# Side-chain changes in a nanobody designed against a DUF1993 protein

The target is a bacterial DUF1993 domain-containing protein, possibly a single domain of it.

Target sequence: MKLSYFELTVPVVTKNLTNLKVIFLKGWDAAQAEGMSETVFLGQRLTEDMFSLSKQIQIATDIAKASPARLCGTDMITLEDNETTVAELVARIDKVIDHLTQYTPEQFEGAAERKIELSYMPGKFQFGKDFLPDFVLPNFFFHCTMAYALIRAQGVEIGKKDFVGSLKLHDKA

Starting nanobody: QVQLVESGGALVQPGGSLRLSCAASGFTIGSKAVRWYRQAPGKEREWVAGMNAFGFYASYEDSVKGRFTISRDDARNTVYLQMNSLKPEDTAVYYCNVKDRESYWGQGTQVTVSS

Modelled complex:
Amino acid sequence: MKLSYFELTVPVVTKNLTNLKVIFLKGWDAAQAEGMSETVFLGQRLTEDMFSLSKQIQIATDIAKASPARLCGTDMITLEDNETTVAELVARIDKVIDHLTQYTPEQFEGAAERKIELSYMPGKFQFGKDFLPDFVLPNFFFHCTMAYALIRAQGVEIGKKDFVGSLKLHDKA
Amino acid sequence: QVQLVESGGALVQPGGSLRLSCAASGFTIGSKAVRWYRQAPGKEREWVAGMNAFGFYASYEDSVKGRFTISRDDARNTVYLQMNSLKPEDTAVYYCNVKDRESYWGQGTQVTVSS
């Protein structure tokens, strides 16, 4: 079986959003135990000119929902960026994961040659074969990693194992 | 041998200012999150201000935002809290906290704001 655009998109973002949800909840549990308000927790940033923890999650979920839809040429769910609580952001993650379950490998036929228009660069497009490795994967992991790092920077006991999560392993014998 | 020692707490009139210091010994504060908490009589300890381990961003509870400023001097191994426009409701014992995987606490310094 060849690696498909489906296999490099849907399972990848689903797994990493699932891992990120666990990390996010560990972060919130620690913040609550130390009396940090929800507003302060969600408002953490690397620096003043970088996005907050809540925005990092919103963008990661936006990329995860939009990428299969653009590669398939299908409609995507609408997400409003109005979350102000941990529970709302968890629900956003769950909604995206649930939406991703409807995709099938067959829907990604033709993805490599599909012209993906970029709304903020009018008159330009990428082919799907470039869109996925150039834009989707680096951008998605950037925001997931930033969310992880902001939580770790508060002294929460998480590491790379929490980010990578389970591996599909086989016995040699 | 690991210690955080707060100082600078005092009695001050409403509208006054204080600067709290927190000196660390036995470990370094670099690459760790630094925080100030406070506890009024009969109340639970509350988070007031913090800087993350990166050291480029400070966060504040709404009730102190614009009046309090947290800072750190990693070379002197010291955390500060500048408190301006003090109100009677700021009366509390103020605690310094430094955290990575372990959490280090001081014994506190009393701040009293009354006329």

The site spans two stretches of target helix and loop, one from Ala30 to Glu48 and the other from Arg152 to Ile158. The binder meets it with its three variable loops (CDR1, CDR2 and CDR3) and part of its framework. Numbering is sequential along each chain and follows no antibody scheme. All changes are in the binder. Every structure and binding effect here is computed, not measured.

## p.Ala53Ile + p.Arg101Phe

Ala53 in CDR2 rests against target Ala153, their backbones hydrogen-bonded. Arg101 in CDR3 touches target Glu157 but lies near the like charge of target Arg152.

With these changes, the modelled complex seems more tightly bound, and both are kept. Ile53 preserves the alanine's contacts, while Phe101 lies against target Arg152, Val156 and Glu157. Trading charge repulsion for a broad, neutral ring probably helps, though neither change is tested alone.

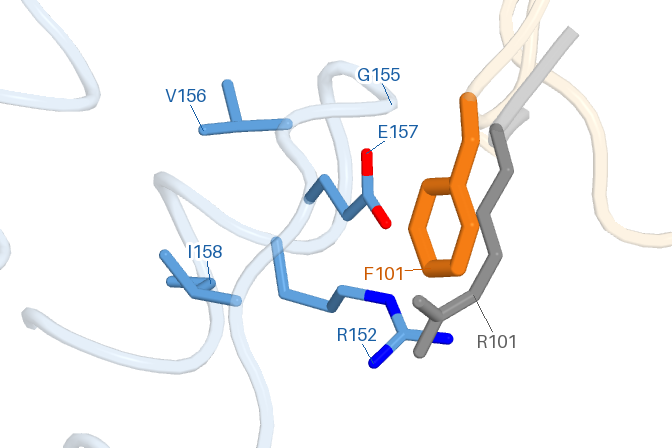
The change p.Arg101Phe, with the old side chain in gray, the new one in orange, and target residues including Arg152, Val156 and Glu157 in blue. Dashes in these pictures mark polar contacts in a single prediction; the text follows the consensus of the predictions, so the two can differ.

## p.Arg35Gly + p.Tyr57Phe + p.Lys99Gln + p.Phe101His

Arg35 in CDR1 and Lys99 in CDR3 each form a salt bridge with target Glu34, and Arg35 also hydrogen-bonds to target Gln154. Tyr57 in CDR2 covers target Gln44, Arg45, Thr47 and Glu48. Phe101 sits as just described.

In the prediction, this set appears to compromise binding severely, and it is dropped. No reliable bound arrangement emerges. Removing both positive partners of target Glu34 is a plausible cause.

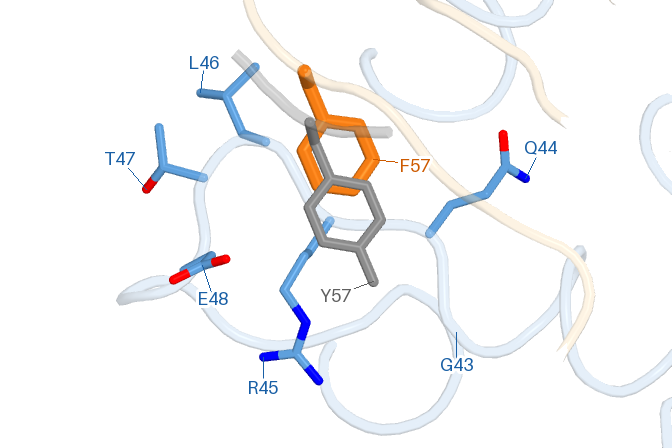
The change p.Tyr57Phe beside target residues Gly43 to Glu48.

## p.Val34Thr + p.Phe56Leu + p.Lys99Tyr + p.Asp100Asn

Val34 in CDR1 makes no lasting contact, and Phe56 in CDR2 leans on target Thr47. Lys99 pairs with target Glu34, while its neighbour Asp100 only grazes target Gly155.

Given these changes, the model would expect improved binding, and all four carry forward. Thr34 stays out of contact, and Leu56 still meets target Thr47. Tyr99 gives up the salt bridge to lie across target Glu34, Gln154 and Gly155. Asn100 hydrogen-bonds to target Arg152, and Phe101 gains a backbone bond to target Gly155. A better-seated CDR3 may outweigh the lost charge pair and the bonds Arg35 loses to target Gln154.

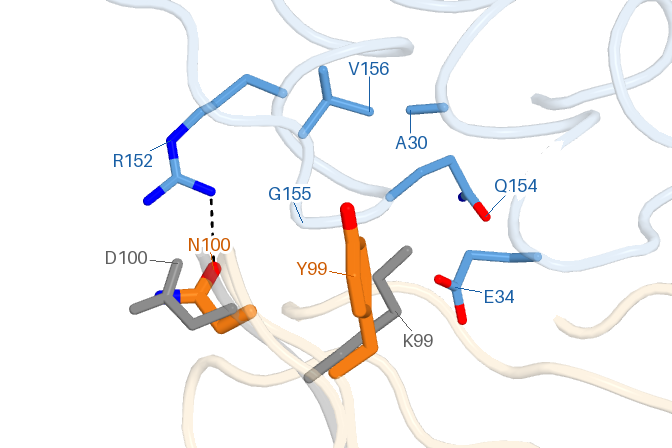
The changes p.Lys99Tyr + p.Asp100Asn near target Glu34, Arg152, Gln154 and Gly155.

## p.Tyr57Asn + p.Tyr99Phe

Tyr57 covers its target loop and now also hydrogen-bonds to the backbone of target Gly43. Tyr99 spans target Glu34, Gln154 and Gly155.

With this pair, the predicted complex seems much more loosely bound, so neither is kept. Phe99 touches the same residues as the tyrosine, but Asn57 makes only a hydrogen bond to the backbone of target Arg45. The lost ring at 57 is the likelier culprit, although the missing hydroxyl at 99 may contribute.

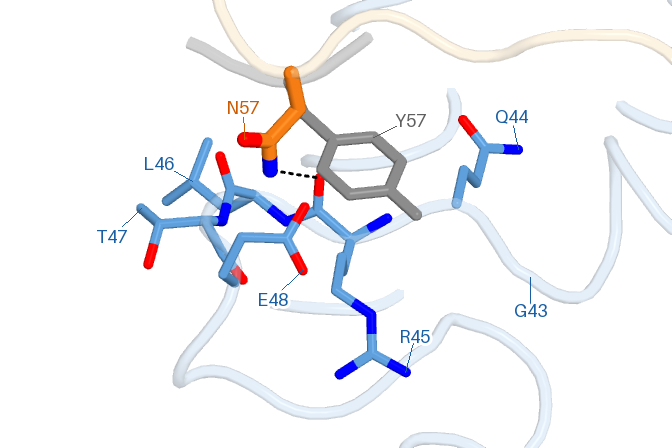
The change p.Tyr57Asn alongside target Gly43 to Glu48.

## p.Ser31Gly + p.Asn52Leu + p.Tyr99Lys + p.Phe101Gly

Ser31 in CDR1 has no stable partner. Asn52 in CDR2 bonds to the backbone of target Leu46 and touches target Ala153. Tyr99 and Phe101 supply the aromatic contacts of CDR3.

In the calculation, this mutant appears to weaken binding and is set aside. Gly31 remains out of contact. Leu52 touches target Leu46, Ala153 and Gln154 but loses the hydrogen bond. Lys99 restores the salt bridge, and Gly101 retains only the backbone bond. The regained charge pair apparently cannot make up for these losses.

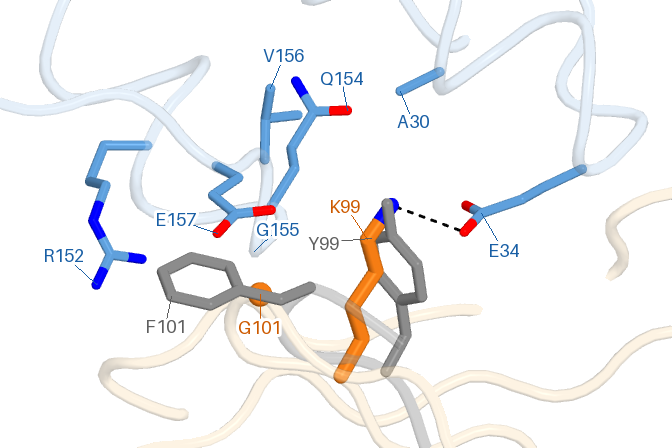
The changes p.Tyr99Lys + p.Phe101Gly near target Glu34 and Arg152 to Glu157.

## p.Ser59Lys + p.Tyr99Glu

Ser59 in CDR2 hydrogen-bonds to target Gln44, and Tyr99 rests partly on target Glu34.

Given these changes, the model would expect sharply diminished binding, and both are discarded. The binder finds no convincing placement. Glu99 would probably repel target Glu34, and a long lysine may crowd the serine's space.

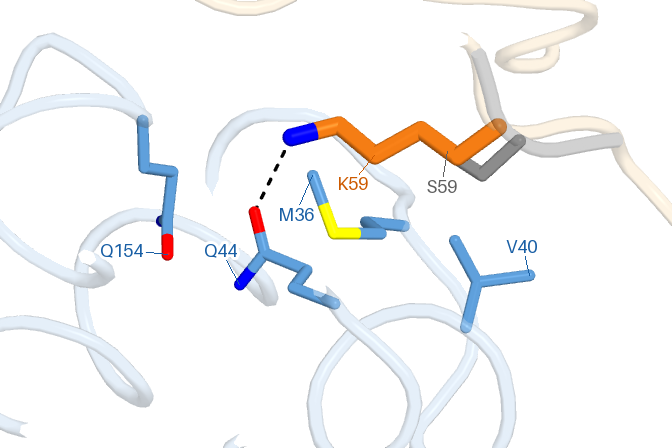
The change p.Ser59Lys near target Met36, Val40, Gln44 and Gln154.

## p.Phe54Gly + p.Phe101Tyr

Phe54 in CDR2 touches target Leu46 and Ala153. Phe101 lies along target Arg152, Val156 and Glu157, with its backbone bonded to target Gly155.

With this pair, the computed complex seems more tightly bound, making this the best design so far. Tyr101 keeps the same contacts, and Gly54 has no persistent ones, so the contacts do not explain the gain. Glycine might ease the loop's turn, or the tyrosine hydroxyl might suit its charged surroundings.

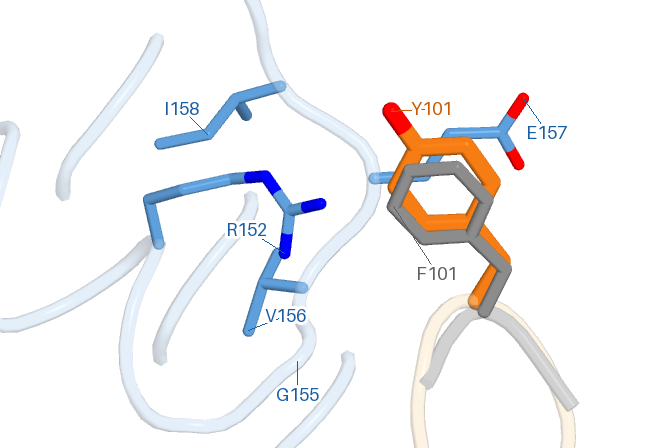
The change p.Phe101Tyr beside target Arg152 and Gly155 to Ile158.

## p.Arg35Glu + p.Asn52Ser + p.Ile53Phe + p.Tyr99Ala

Arg35 makes the remaining salt bridge to target Glu34, which Tyr99 also touches. Asn52 bonds to target Leu46, and both it and Ile53 meet target Ala153.

In the prediction, this set appears to damage binding badly, and it goes no further. No dependable complex forms. Turning an attraction to target Glu34 into a repulsion is an obvious suspect, though the other changes could share the blame.

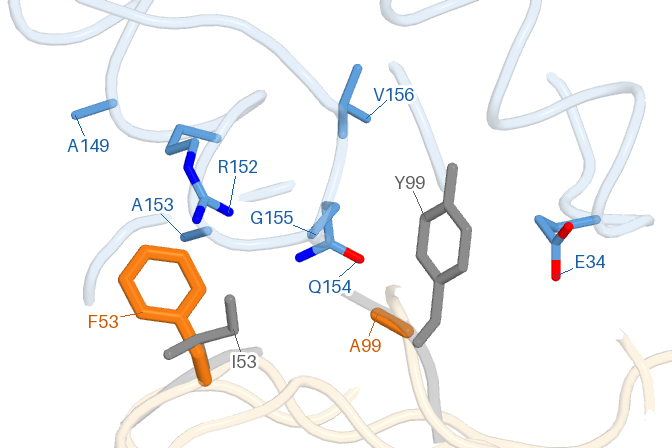
The changes p.Ile53Phe + p.Tyr99Ala laid onto the earlier design's pose, near target Glu34, Ala153, Gln154 and Gly155.

## p.Ile53Met + p.Ser59Phe + p.Tyr99Arg + p.Tyr101Phe

Ile53 sits on target Ala153, and Ser59 bonds to target Gln44. Tyr99 and Tyr101 contact the target loop around Gly155.

Given this combination, the model would expect greatly diminished binding, so it is not adopted. Met53 and Phe101 preserve the old contacts, and Arg99 forms a salt bridge with target Glu34. Phe59 trades the hydrogen bond for contact with target Val40, Gln44 and Gln154, while Tyr57 loses its bond to target Gly43. Bulk at 59 may unseat CDR2.

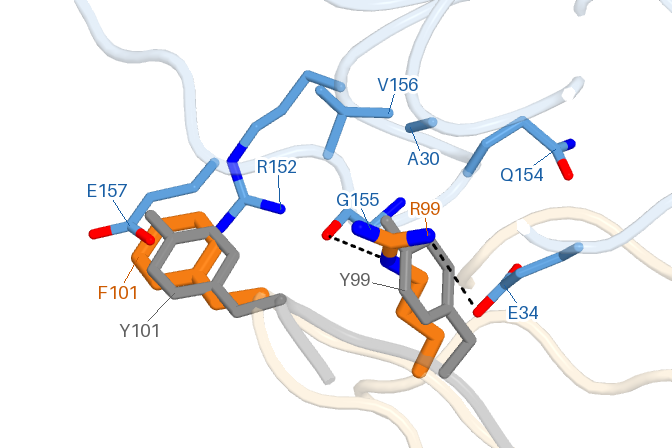
The changes p.Tyr99Arg + p.Tyr101Phe near target Glu34 and Arg152 to Glu157.

## p.Arg35Lys + p.Tyr57Asp

Arg35 pairs with target Glu34. Tyr57 bonds to target Gly43 and lies over target Gln44, Arg45 and Glu48.

With these changes, the modelled complex seems far more loosely bound, and both are dropped. Its geometry is too uncertain to read. Aspartate removes the ring and could repel target Glu48, while lysine keeps the charge but may not match arginine's reach.

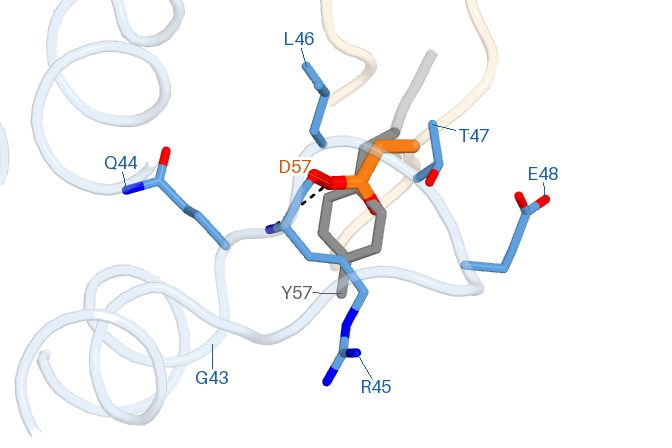
The change p.Tyr57Asp beside target Gly43 to Glu48.

## p.Leu56Val + p.Ser59Thr

Leu56 touches target Thr47, and Ser59 bonds to target Gln44.

In the calculation, this pair appears to compromise binding and is left behind. Thr59 keeps the hydrogen bond, but Val56 loses steady contact, and Asn52 no longer bonds to target Leu46. Valine may be too short, or the two branched side chains may shift CDR2.

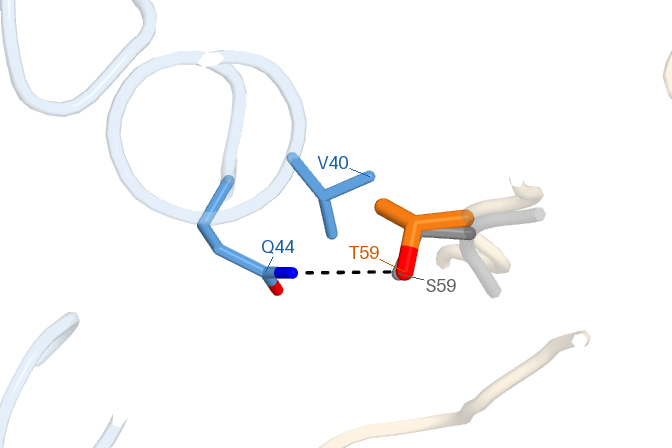
The change p.Ser59Thr near target Val40 and Gln44.

## p.Tyr57Asn + p.Asn97Thr

Tyr57 covers the target loop around Arg45, whereas Asn97 in CDR3 has no regular contact.

Given this pair, the model would expect diminished binding, and neither change is retained. Thr97 also stays clear of the target. Asn57 bonds to the backbone of target Arg45 and touches that residue and target Leu46, but Asn52 and Leu56 lose their holds on the same loop. The tyrosine probably helps position its neighbours.

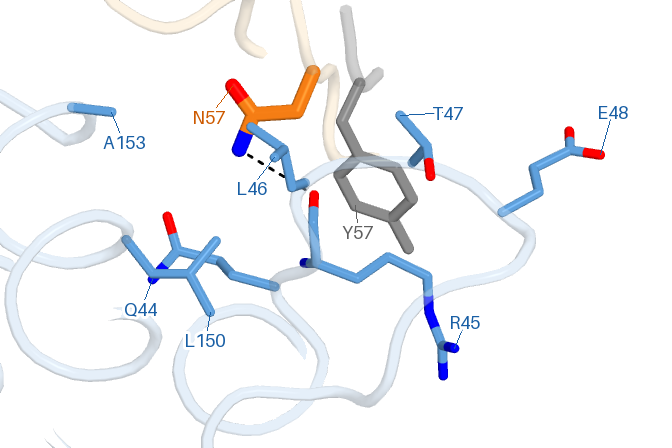
The change p.Tyr57Asn near target Gln44 to Glu48 and Ala153.

## p.Asn52Gly + p.Leu56Trp

Asn52 links target Leu46 and Ala153, and Leu56 rests on target Thr47.

With these changes, the predicted complex seems more loosely bound, so the best design so far stands. Gly52 merely brushes target Ala153 and Gln154, and Trp56 hardly reaches target Leu46. Tyr57 also loses contact with target Gly43 and Gln44, suggesting that these CDR2 residues depend on one another.

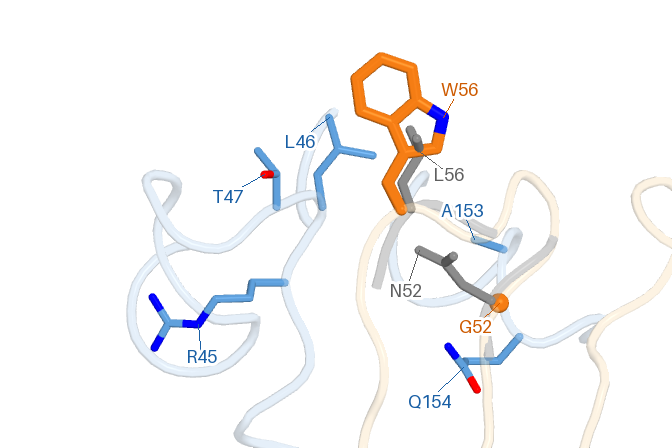
The changes p.Asn52Gly + p.Leu56Trp near target Leu46, Thr47, Ala153 and Gln154.

## p.Ala33Leu + p.Ser59Trp

Ala33 in CDR1 sits against target Gln154, and Ser59 bonds to target Gln44.

In the prediction, this pair appears to impair binding heavily and is rejected. No trustworthy binding mode is found. Both changes enlarge small residues already touching the target, so crowding is a reasonable guess.

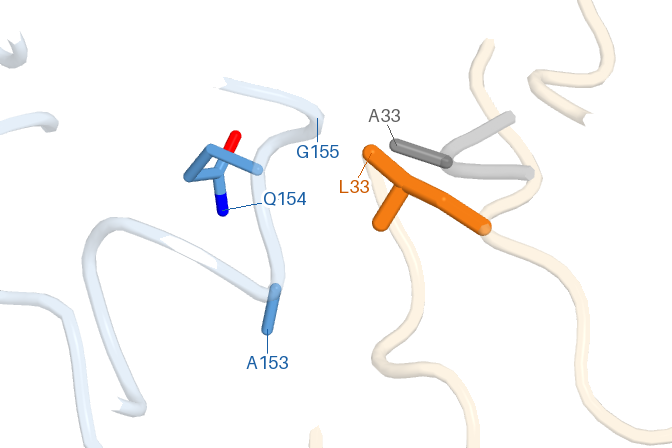
The change p.Ala33Leu beside target Ala153, Gln154 and Gly155.

## p.Tyr57Val + p.Asn100Leu

Tyr57 holds target Gly43, Gln44, Arg45 and Glu48, while Asn100 hydrogen-bonds to target Arg152.

Given these changes, the model would expect much weaker binding, and they are not kept. Val57 meets only target Thr47, Leu100 just skims target Gly155, and Ser59 loses its hydrogen bond. Neither nonpolar side chain can reproduce the old hydrogen bonds, which probably loosens both loops.

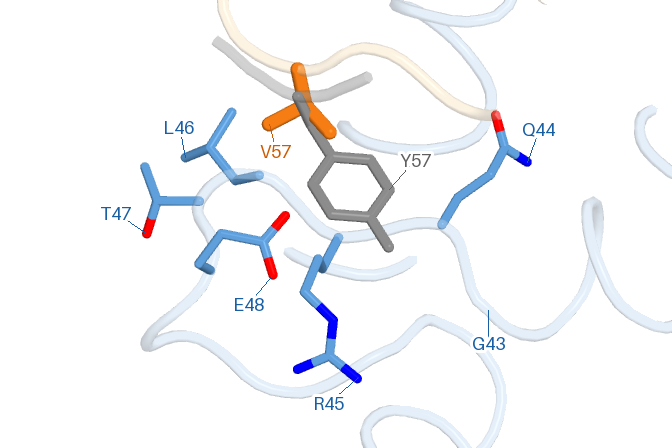
The change p.Tyr57Val alongside target Gly43 to Glu48.

## The final design

The best design overall carries p.Val34Thr + p.Ala53Ile + p.Phe54Gly + p.Phe56Leu + p.Lys99Tyr + p.Asp100Asn + p.Arg101Tyr. It is predicted to bind far better than the starting nanobody, with a confidently modelled interface.

Final sequence: QVQLVESGGALVQPGGSLRLSCAASGFTIGSKATRWYRQAPGKEREWVAGMNIGGLYASYEDSVKGRFTISRDDARNTVYLQMNSLKPEDTAVYYCNVYNYESYWGQGTQVTVSS

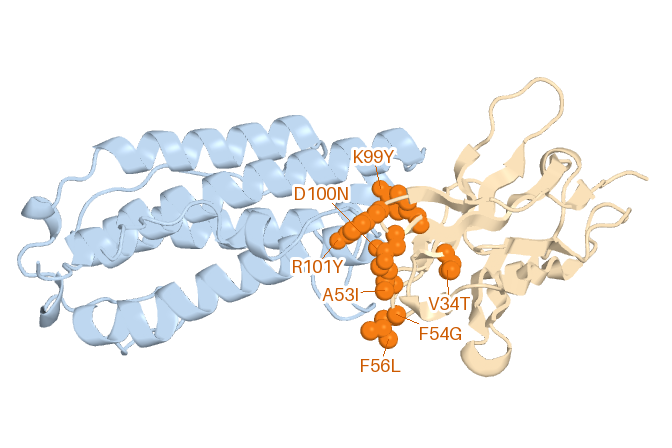
The whole final complex, with the target in pale blue, the binder in pale orange, and side chains that differ from the start as orange spheres.

## What this target wants from a binder

Because every mutant combines changes, these preferences are inferences. Around target Glu34, the predictions favor binder Arg35 as the salt-bridge partner and Tyr99 as a broad contact, supported by Tyr37 and Ser103. Along target Arg152 to Glu157, they favor a neutral hydrogen-bonding Asn100 and an aromatic ring at 101, with backbone bonds from binder positions 53 and 101.

On the target loop from Gly43 to Glu48, they favor Tyr57, since every mutant replacing it fares worse. It is accompanied by a hydrogen-bonding Asn52, a medium-sized Leu56 and a small, polar Ser59. Framework Trp47 covers target Gly35, Met36 and Val40, while position 54 seems to need no side chain.

The predictions argue against acidic residues at binder positions 35, 57 and 99, bulk at 33 and 59, and positive charge at 101. Nor do they favor giving up Tyr99 for another salt bridge.